Mutating a minibinder against a putative pre-16S rRNA nuclease

Target, the putative nuclease from Thermoanaerobacter pseudethanolicus: MRIMGLDVGDKTIGVAISDLSGTIAQGLTTIKRSSNKKDFERIKQIINEYEVGMIIVGLPKNMNGTLGPQGQKVMRFVEHLKEAFSIPIILWDERLTTVEAQRVLIEKADISRAKRKEVIDKLAAVLILQNYLDSQKNK

Starting binder, 64 residues: QKLTADELFNLLQAFMLSPMAITRKRKAGEDSSADEARFREAKRELIEGGLPKEDLEKEERKLQ

Structure prediction before any mutation:
Amino acid sequence: MRIMGLDVGDKTIGVAISDLSGTIAQGLTTIKRSSNKKDFERIKQIINEYEVGMIIVGLPKNMNGTLGPQGQKVMRFVEHLKEAFSIPIILWDERLTTVEAQRVLIEKADISRAKRKEVIDKLAAVLILQNYLDSQKNK
Amino acid sequence: QKLTADELFNLLQAFMLSPMAITRKRKAGEDSSADEARFREAKRELIEGGLPKEDLEKEERKLQ
Repeated sequence: MRIMGLDVGDKTIGVAISDLSGTIAQGLTTIKRSSNKKDFERIKQIINEYEVGMIIVGLPKNMNGTLGPQGQKVMRFVEHLKEAFSIPIILWDERLTTVEAQRVLIEKADISRAKRKEVIDKLAAVLILQNYLDSQKNK
Repeated sequence: QKLTADELFNLLQAFMLSPMAITRKRKAGEDSSADEARFREAKRELIEGGLPKEDLEKEERKLQ
């Protein structure tokens, strides 16, 4: 089975998928959000197509460990996700993932702002998932 | 040469993930030479695609 990583934003969800051995994350797509129902239908399609057995969701926290507004929105998204799907859903602390450096590099690329957003969201999902996968190999 | 969004994503993914694979393989006593080559090629193609070399080298040092 594969593991899916999600970077949940207001307008988009970045999606990454693991290989069959659960070693390497790879970016899959960026979902343009519309409604929870439609968003979850798209997630369900990916789960079925890739035989996903677990979802890792990045949880943005303030550096002091508290949840800001975005973290609270992600928590609510996960509550609904757990109601809709029976596979394990794990929240993964994003504070150890350095997404800011990648954002700086992407903003200097000669592509549209919409395309930059898609790239950033997929990369964030990749880093979230890869960080999780690496943490499991040291057991 | 201008990078498409897909090309940029693939190169940045390689640029970020190859150092993680190198570290993992070195700790395990495994050969990391393919990952090292992938990193160098990704860095070179990002520079040729117009990303500033100085910014990439700053990020490279942070990844190591």

All structures and binding outcomes here are computed, not measured.

The site is mostly helical. From binder helix 1, Phe9, Leu12, Met16 and Leu17 cover a largely nonpolar surface including target Ile106, Leu123, Val126 and Leu127, while binder Gln13 hydrogen-bonds to the backbone of target Gly27. Binder helix 3 lies against target Ala101 and Leu105, and its Asp55 forms a salt bridge with target Lys108. Each design mutates the incumbent, the best binder so far.

1. I'm tempted to drop Phe9 to Asn. Would that mean missing a better predicted binder? Prediction: No, drop it; modelled binding declines sharply. Phe9 rests against target Gly27, Val119, Lys122, Leu123 and Val126, whereas the mutant cannot be placed reliably. A small polar amide probably cannot replace the ring on this greasy patch.

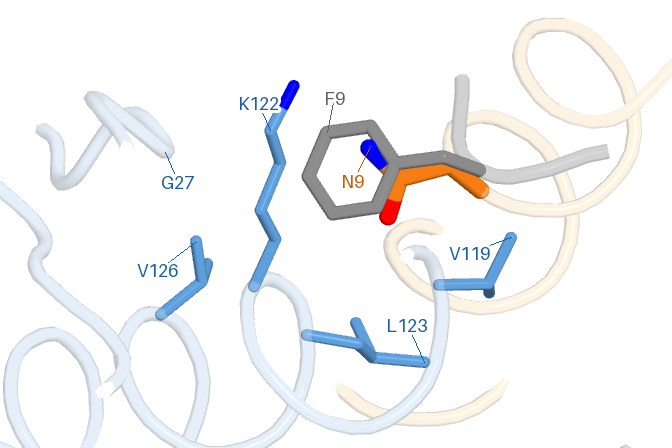
Phe9 to Asn, with the old side chain gray, the new one orange, and target Gly27, Val119, Lys122, Leu123 and Val126 blue. Dashes in these pictures mark polar contacts in a single prediction; the text goes by what most predictions agree on, which may be fewer bonds.

2. Should Asp55 to Tyr be considered a downgrade? Prediction: No, a computed upgrade, and the new incumbent. Position 55 trades its salt bridge to target Lys108 for packing against target Ala101, Val104 and Leu105, and binder Leu12, Met16 and Met20 gain nonpolar contacts. The added burial may outweigh the lost charge pair.

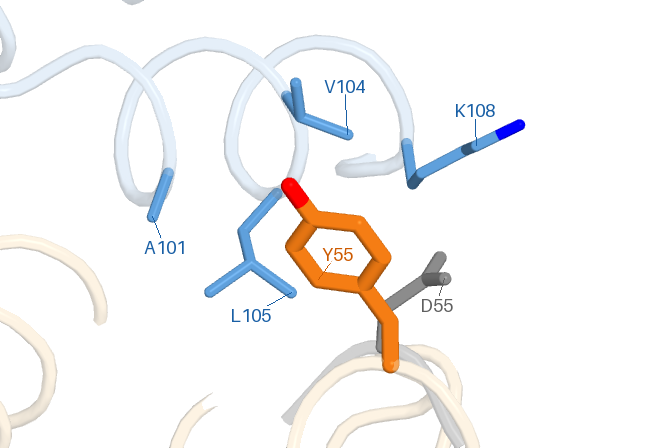
Asp55 to Tyr, with target Ala101, Val104, Leu105 and Lys108.

3. What is the expected effect of Glu60 to Met? Prediction: It is expected to diminish binding, so the incumbent stays. Neither side chain at this helix 3 position steadily touches the target. Binder Leu12, Met16 and Met20 lose their newly gained contacts, suggesting an indirect effect.

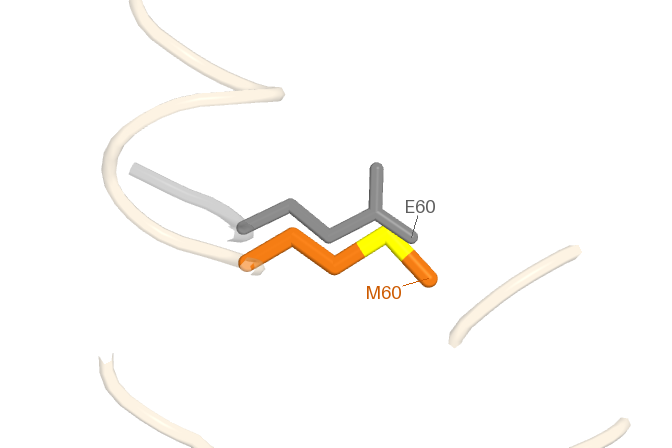
Glu60 to Met, with no target residue close enough to draw.

4. Is Glu59 to Met expected to enhance or reduce affinity? Prediction: It is expected to reduce it, and is not kept. Both side chains reach from helix 3 to target Ala101. Among other shifts, binder Met16 loses target Val126 and binder Met20 loses target Leu127, which may account for the decline.

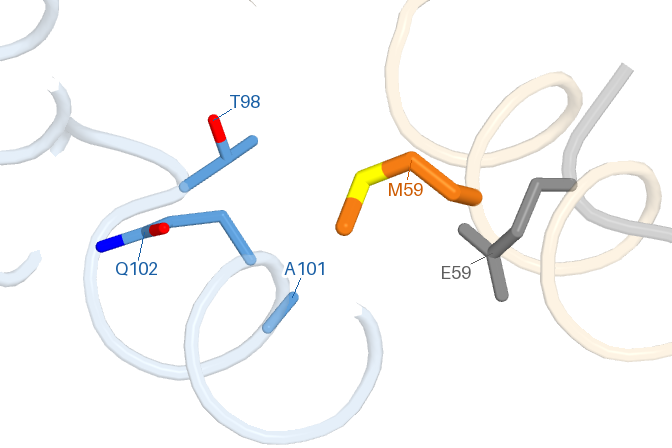
Glu59 to Met, with target Thr98, Ala101 and Gln102.

5. Should a design combining Lys58 to Glu and Glu60 to Met be expected to bind worse? Prediction: Yes, far worse than the incumbent, which stays. Neither helix 3 position holds a target contact before or after. Helix 1 loses the same contacts as in design 3, which leaves the larger drop unexplained.

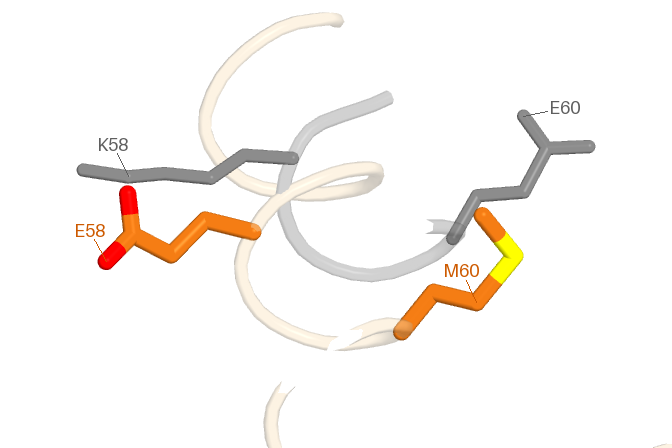
Lys58 to Glu and Glu60 to Met, with no target residue in range.

6. Is my colleague right that Ala5 to Ile with Leu17 to Asn weakens predicted binding? Prediction: Yes, greatly, and the pair is discarded. In the incumbent's helix 1, Ala5 touches target Lys115, and Leu17 meets target Val126 and Gln130. The mutant has no trustworthy bound arrangement. Crowding by Ile5 or loss of leucine packing could be responsible, but the two are not separated.

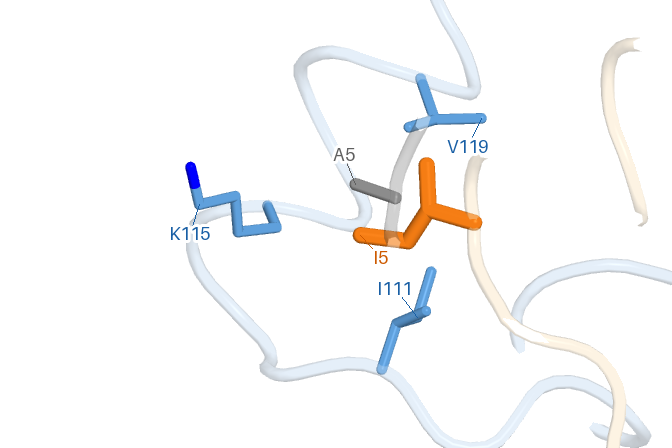
Ala5 to Ile, with target Ile111, Lys115 and Val119.

7. Would dropping the design with Tyr55 to Asp and Glu60 to Met mean missing an improvement? Prediction: Yes, keep it; it is modelled to bind better and becomes the incumbent. Asp55 gives up the tyrosine's packing and regains the salt bridge to target Lys108, while Met60 makes no steady contact. Among other shifts, binder Gln13 gains target Leu123 and binder Glu59 gains target Val104. Only Met60 now differs from the start, so it appears to help alongside Asp55, although it hurts alongside Tyr55.

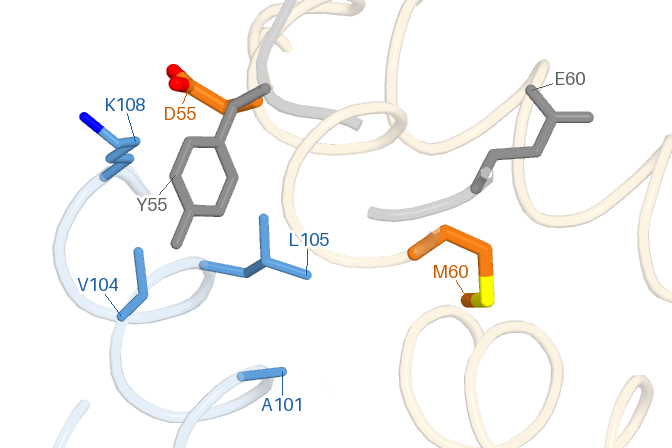
Tyr55 to Asp and Glu60 to Met, with target Ala101, Val104, Leu105 and Lys108.

8. Does Ile47 to Val count as a downgrade? Prediction: No, essentially a lateral move, and Ile47 stays. This helix 2 position has no lasting target contact with either residue, so trimming it probably leaves the interface undisturbed.

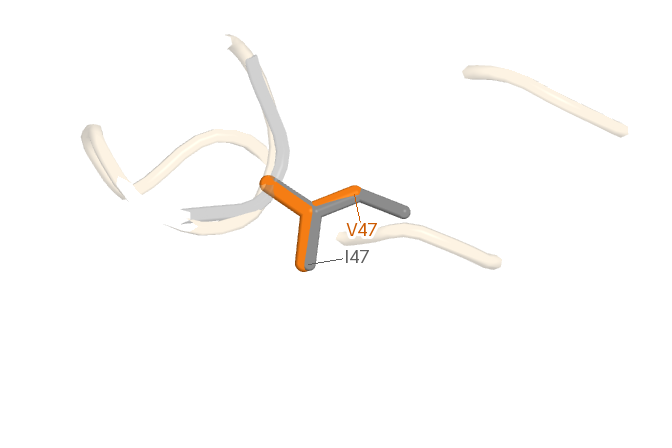
Ile47 to Val, with no target residue near enough to show.

9. In short, what should Glu59 to Met do to the present incumbent? Prediction: It is expected to diminish binding greatly, and is set aside. Glu59 lies along target Ala101, Val104 and Leu105, but Met59 meets target Gln102 instead, and binder Leu8, Leu12 and Gln13 lose contacts. The greasier side chain may shift how the binder sits.

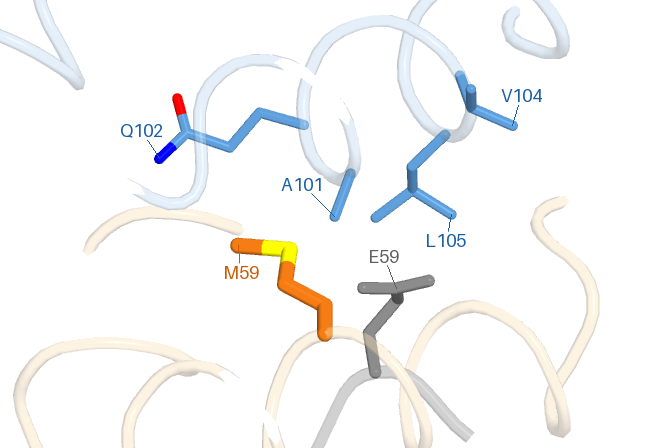
Glu59 to Met, with target Ala101, Gln102, Val104 and Leu105.

10. Is Met20 to Thr expected to be affinity-enhancing or affinity-reducing? Prediction: Reducing, so Met20 remains. Methionine extends from helix 1 to target Gln130, while threonine only grazes target Asp134. The shorter, branched residue probably lacks the reach, and generally suits a helix less well.

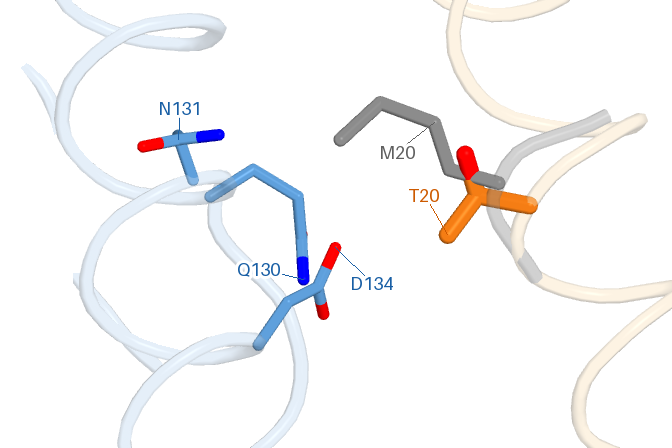
Met20 to Thr, with target Gln130, Asn131 and Asp134.

11. Should we expect Asp55 to Asn plus Glu59 to Ile to bind worse? Prediction: Yes, much worse, and neither is carried forward. Asn55 loses the salt bridge to target Lys108 and merely brushes target Val104 and Leu105. Ile59 keeps target Ala101 and Leu105 but loses Val104. Removing the charge without adding tyrosine's packing may be costly, though either mutation could contribute.

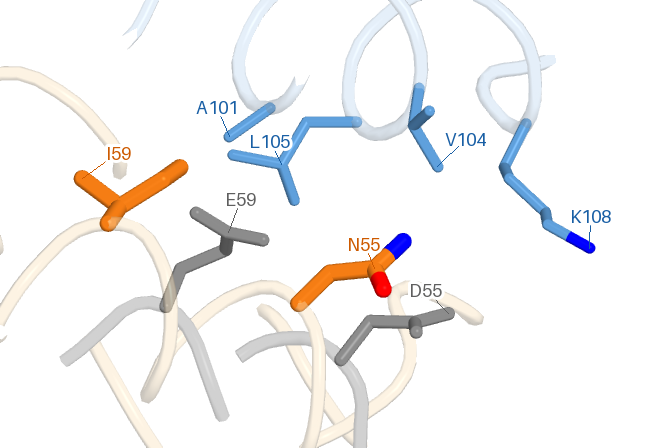
Asp55 to Asn and Glu59 to Ile, with target Ala101, Val104, Leu105 and Lys108.

12. Is it true, as my colleague thinks, that Gln13 to Phe with Asp55 to Trp gives poorer modelled binding? Prediction: Yes, far poorer, so the incumbent stands. No dependable complex emerges. Phenylalanine cannot make Gln13's hydrogen bond to target Gly27, and tryptophan cannot make Asp55's salt bridge to target Lys108. Either loss, or the added bulk, might be the cause.

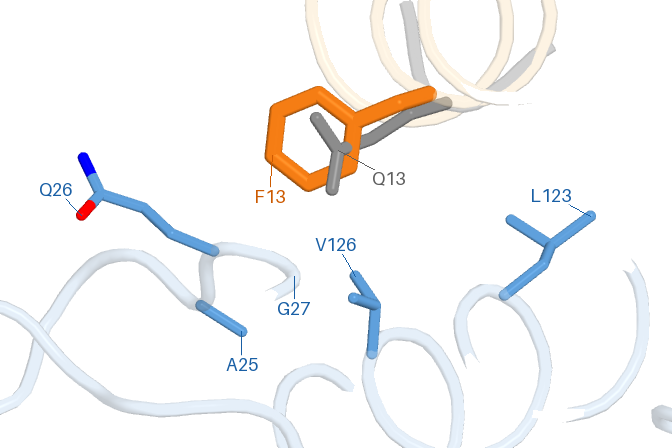
Gln13 to Phe, with target Ala25, Gln26, Gly27, Leu123 and Val126.

13. If I drop Pro52 to Lys, do I miss a better predicted binder? Prediction: No, it binds about the same, and Pro52 stays. This loop proline only skims target Lys108, and lysine finds no steady partner, so little seems to be at stake.

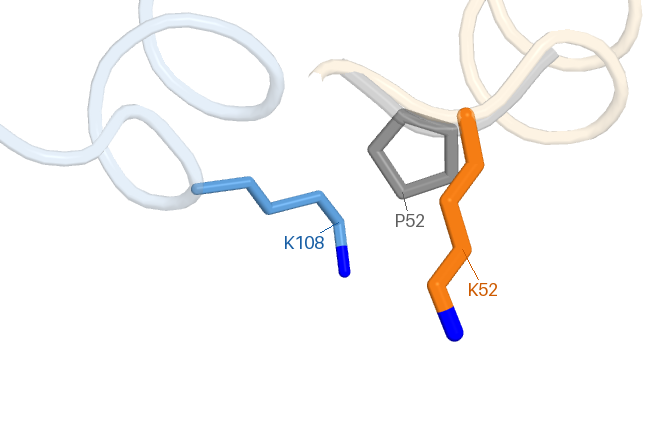
Pro52 to Lys, with target Lys108.

14. Should we regard Arg61 to Lys as a step down? Prediction: No, a sideways step, leaving the incumbent in place. The mutation preserves a positive charge on helix 3, and neither residue consistently meets the target.

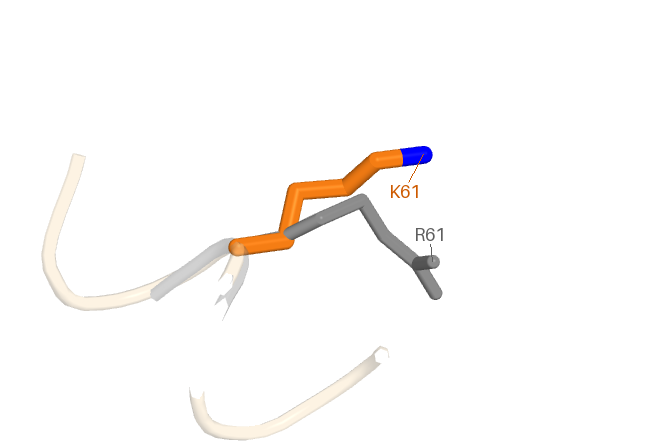
Arg61 to Lys, with no target residue within drawing distance.

15. What effect is expected from Lys58 to Glu alone? Prediction: Essentially none on binding, and Lys58 is retained. Neither residue engages the target steadily. The charge reversal is tolerated here, so the drop in design 5 may depend on its Tyr55 background.

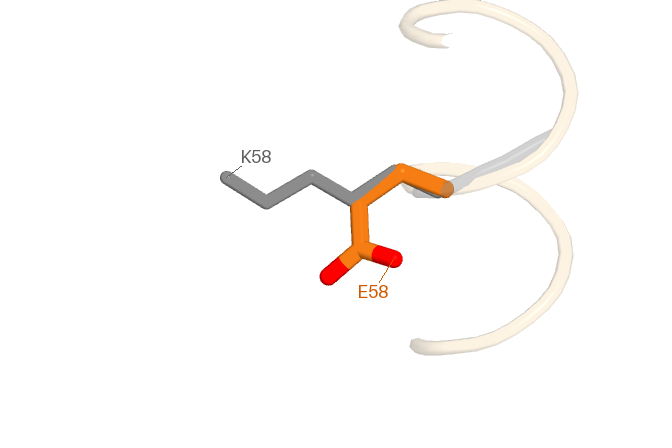
Lys58 to Glu, with no target residue nearby to draw.

16. Is Pro19 to Lys expected to raise or lower affinity? Prediction: It is expected to raise it, and this design becomes the incumbent. Position 19 has no steady target contact either way. However, binder Met20 gains target Thr98, and binder Arg24 forms a salt bridge with target Asp134, despite nearing the like-charged target Lys137. Proline disrupts helical hydrogen bonding, so replacing it may let this part of helix 1 settle against the target.

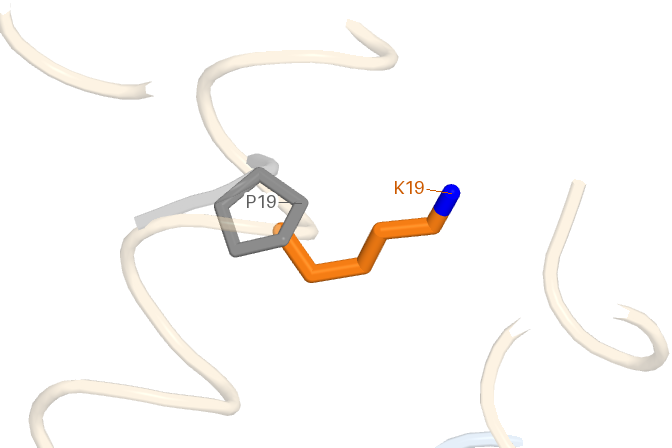
Pro19 to Lys, with no target residue close enough to appear.

The best design overall carries Pro19 to Lys and Glu60 to Met, and is predicted to bind far better than the start: QKLTADELFNLLQAFMLSKMAITRKRKAGEDSSADEARFREAKRELIEGGLPKEDLEKEMRKLQ

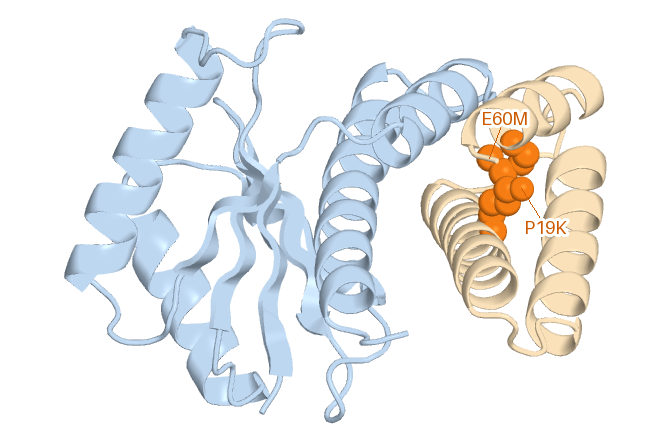
The final complex, with the target pale blue, the binder pale orange, and binder Lys19 and Met60 as orange spheres.

The predictions favor a binder whose helix 1 presents large nonpolar side chains: Phe9 against target Val119, Leu123 and Val126, supported by Leu12, Met16 and Leu17, with a long residue such as Met20 reaching target Gln130. Polar contacts flank this core, from binder Gln13 to the backbone of target Gly27 and from binder Arg24 to target Asp134. Of these binder positions, only 9 and 20 are tested singly.

On helix 3, the predictions favor keeping Glu59 and pairing Asp55 with target Lys108 when Met60 is present, whereas Tyr55 does better when position 60 is Glu. They disfavor smaller polar residues at 9 and 20, methionine at 59, and proline at 19 relative to lysine. Both retained mutations lack steady target contacts, so positions beside the interface also deserve attention, each judged in its own sequence background.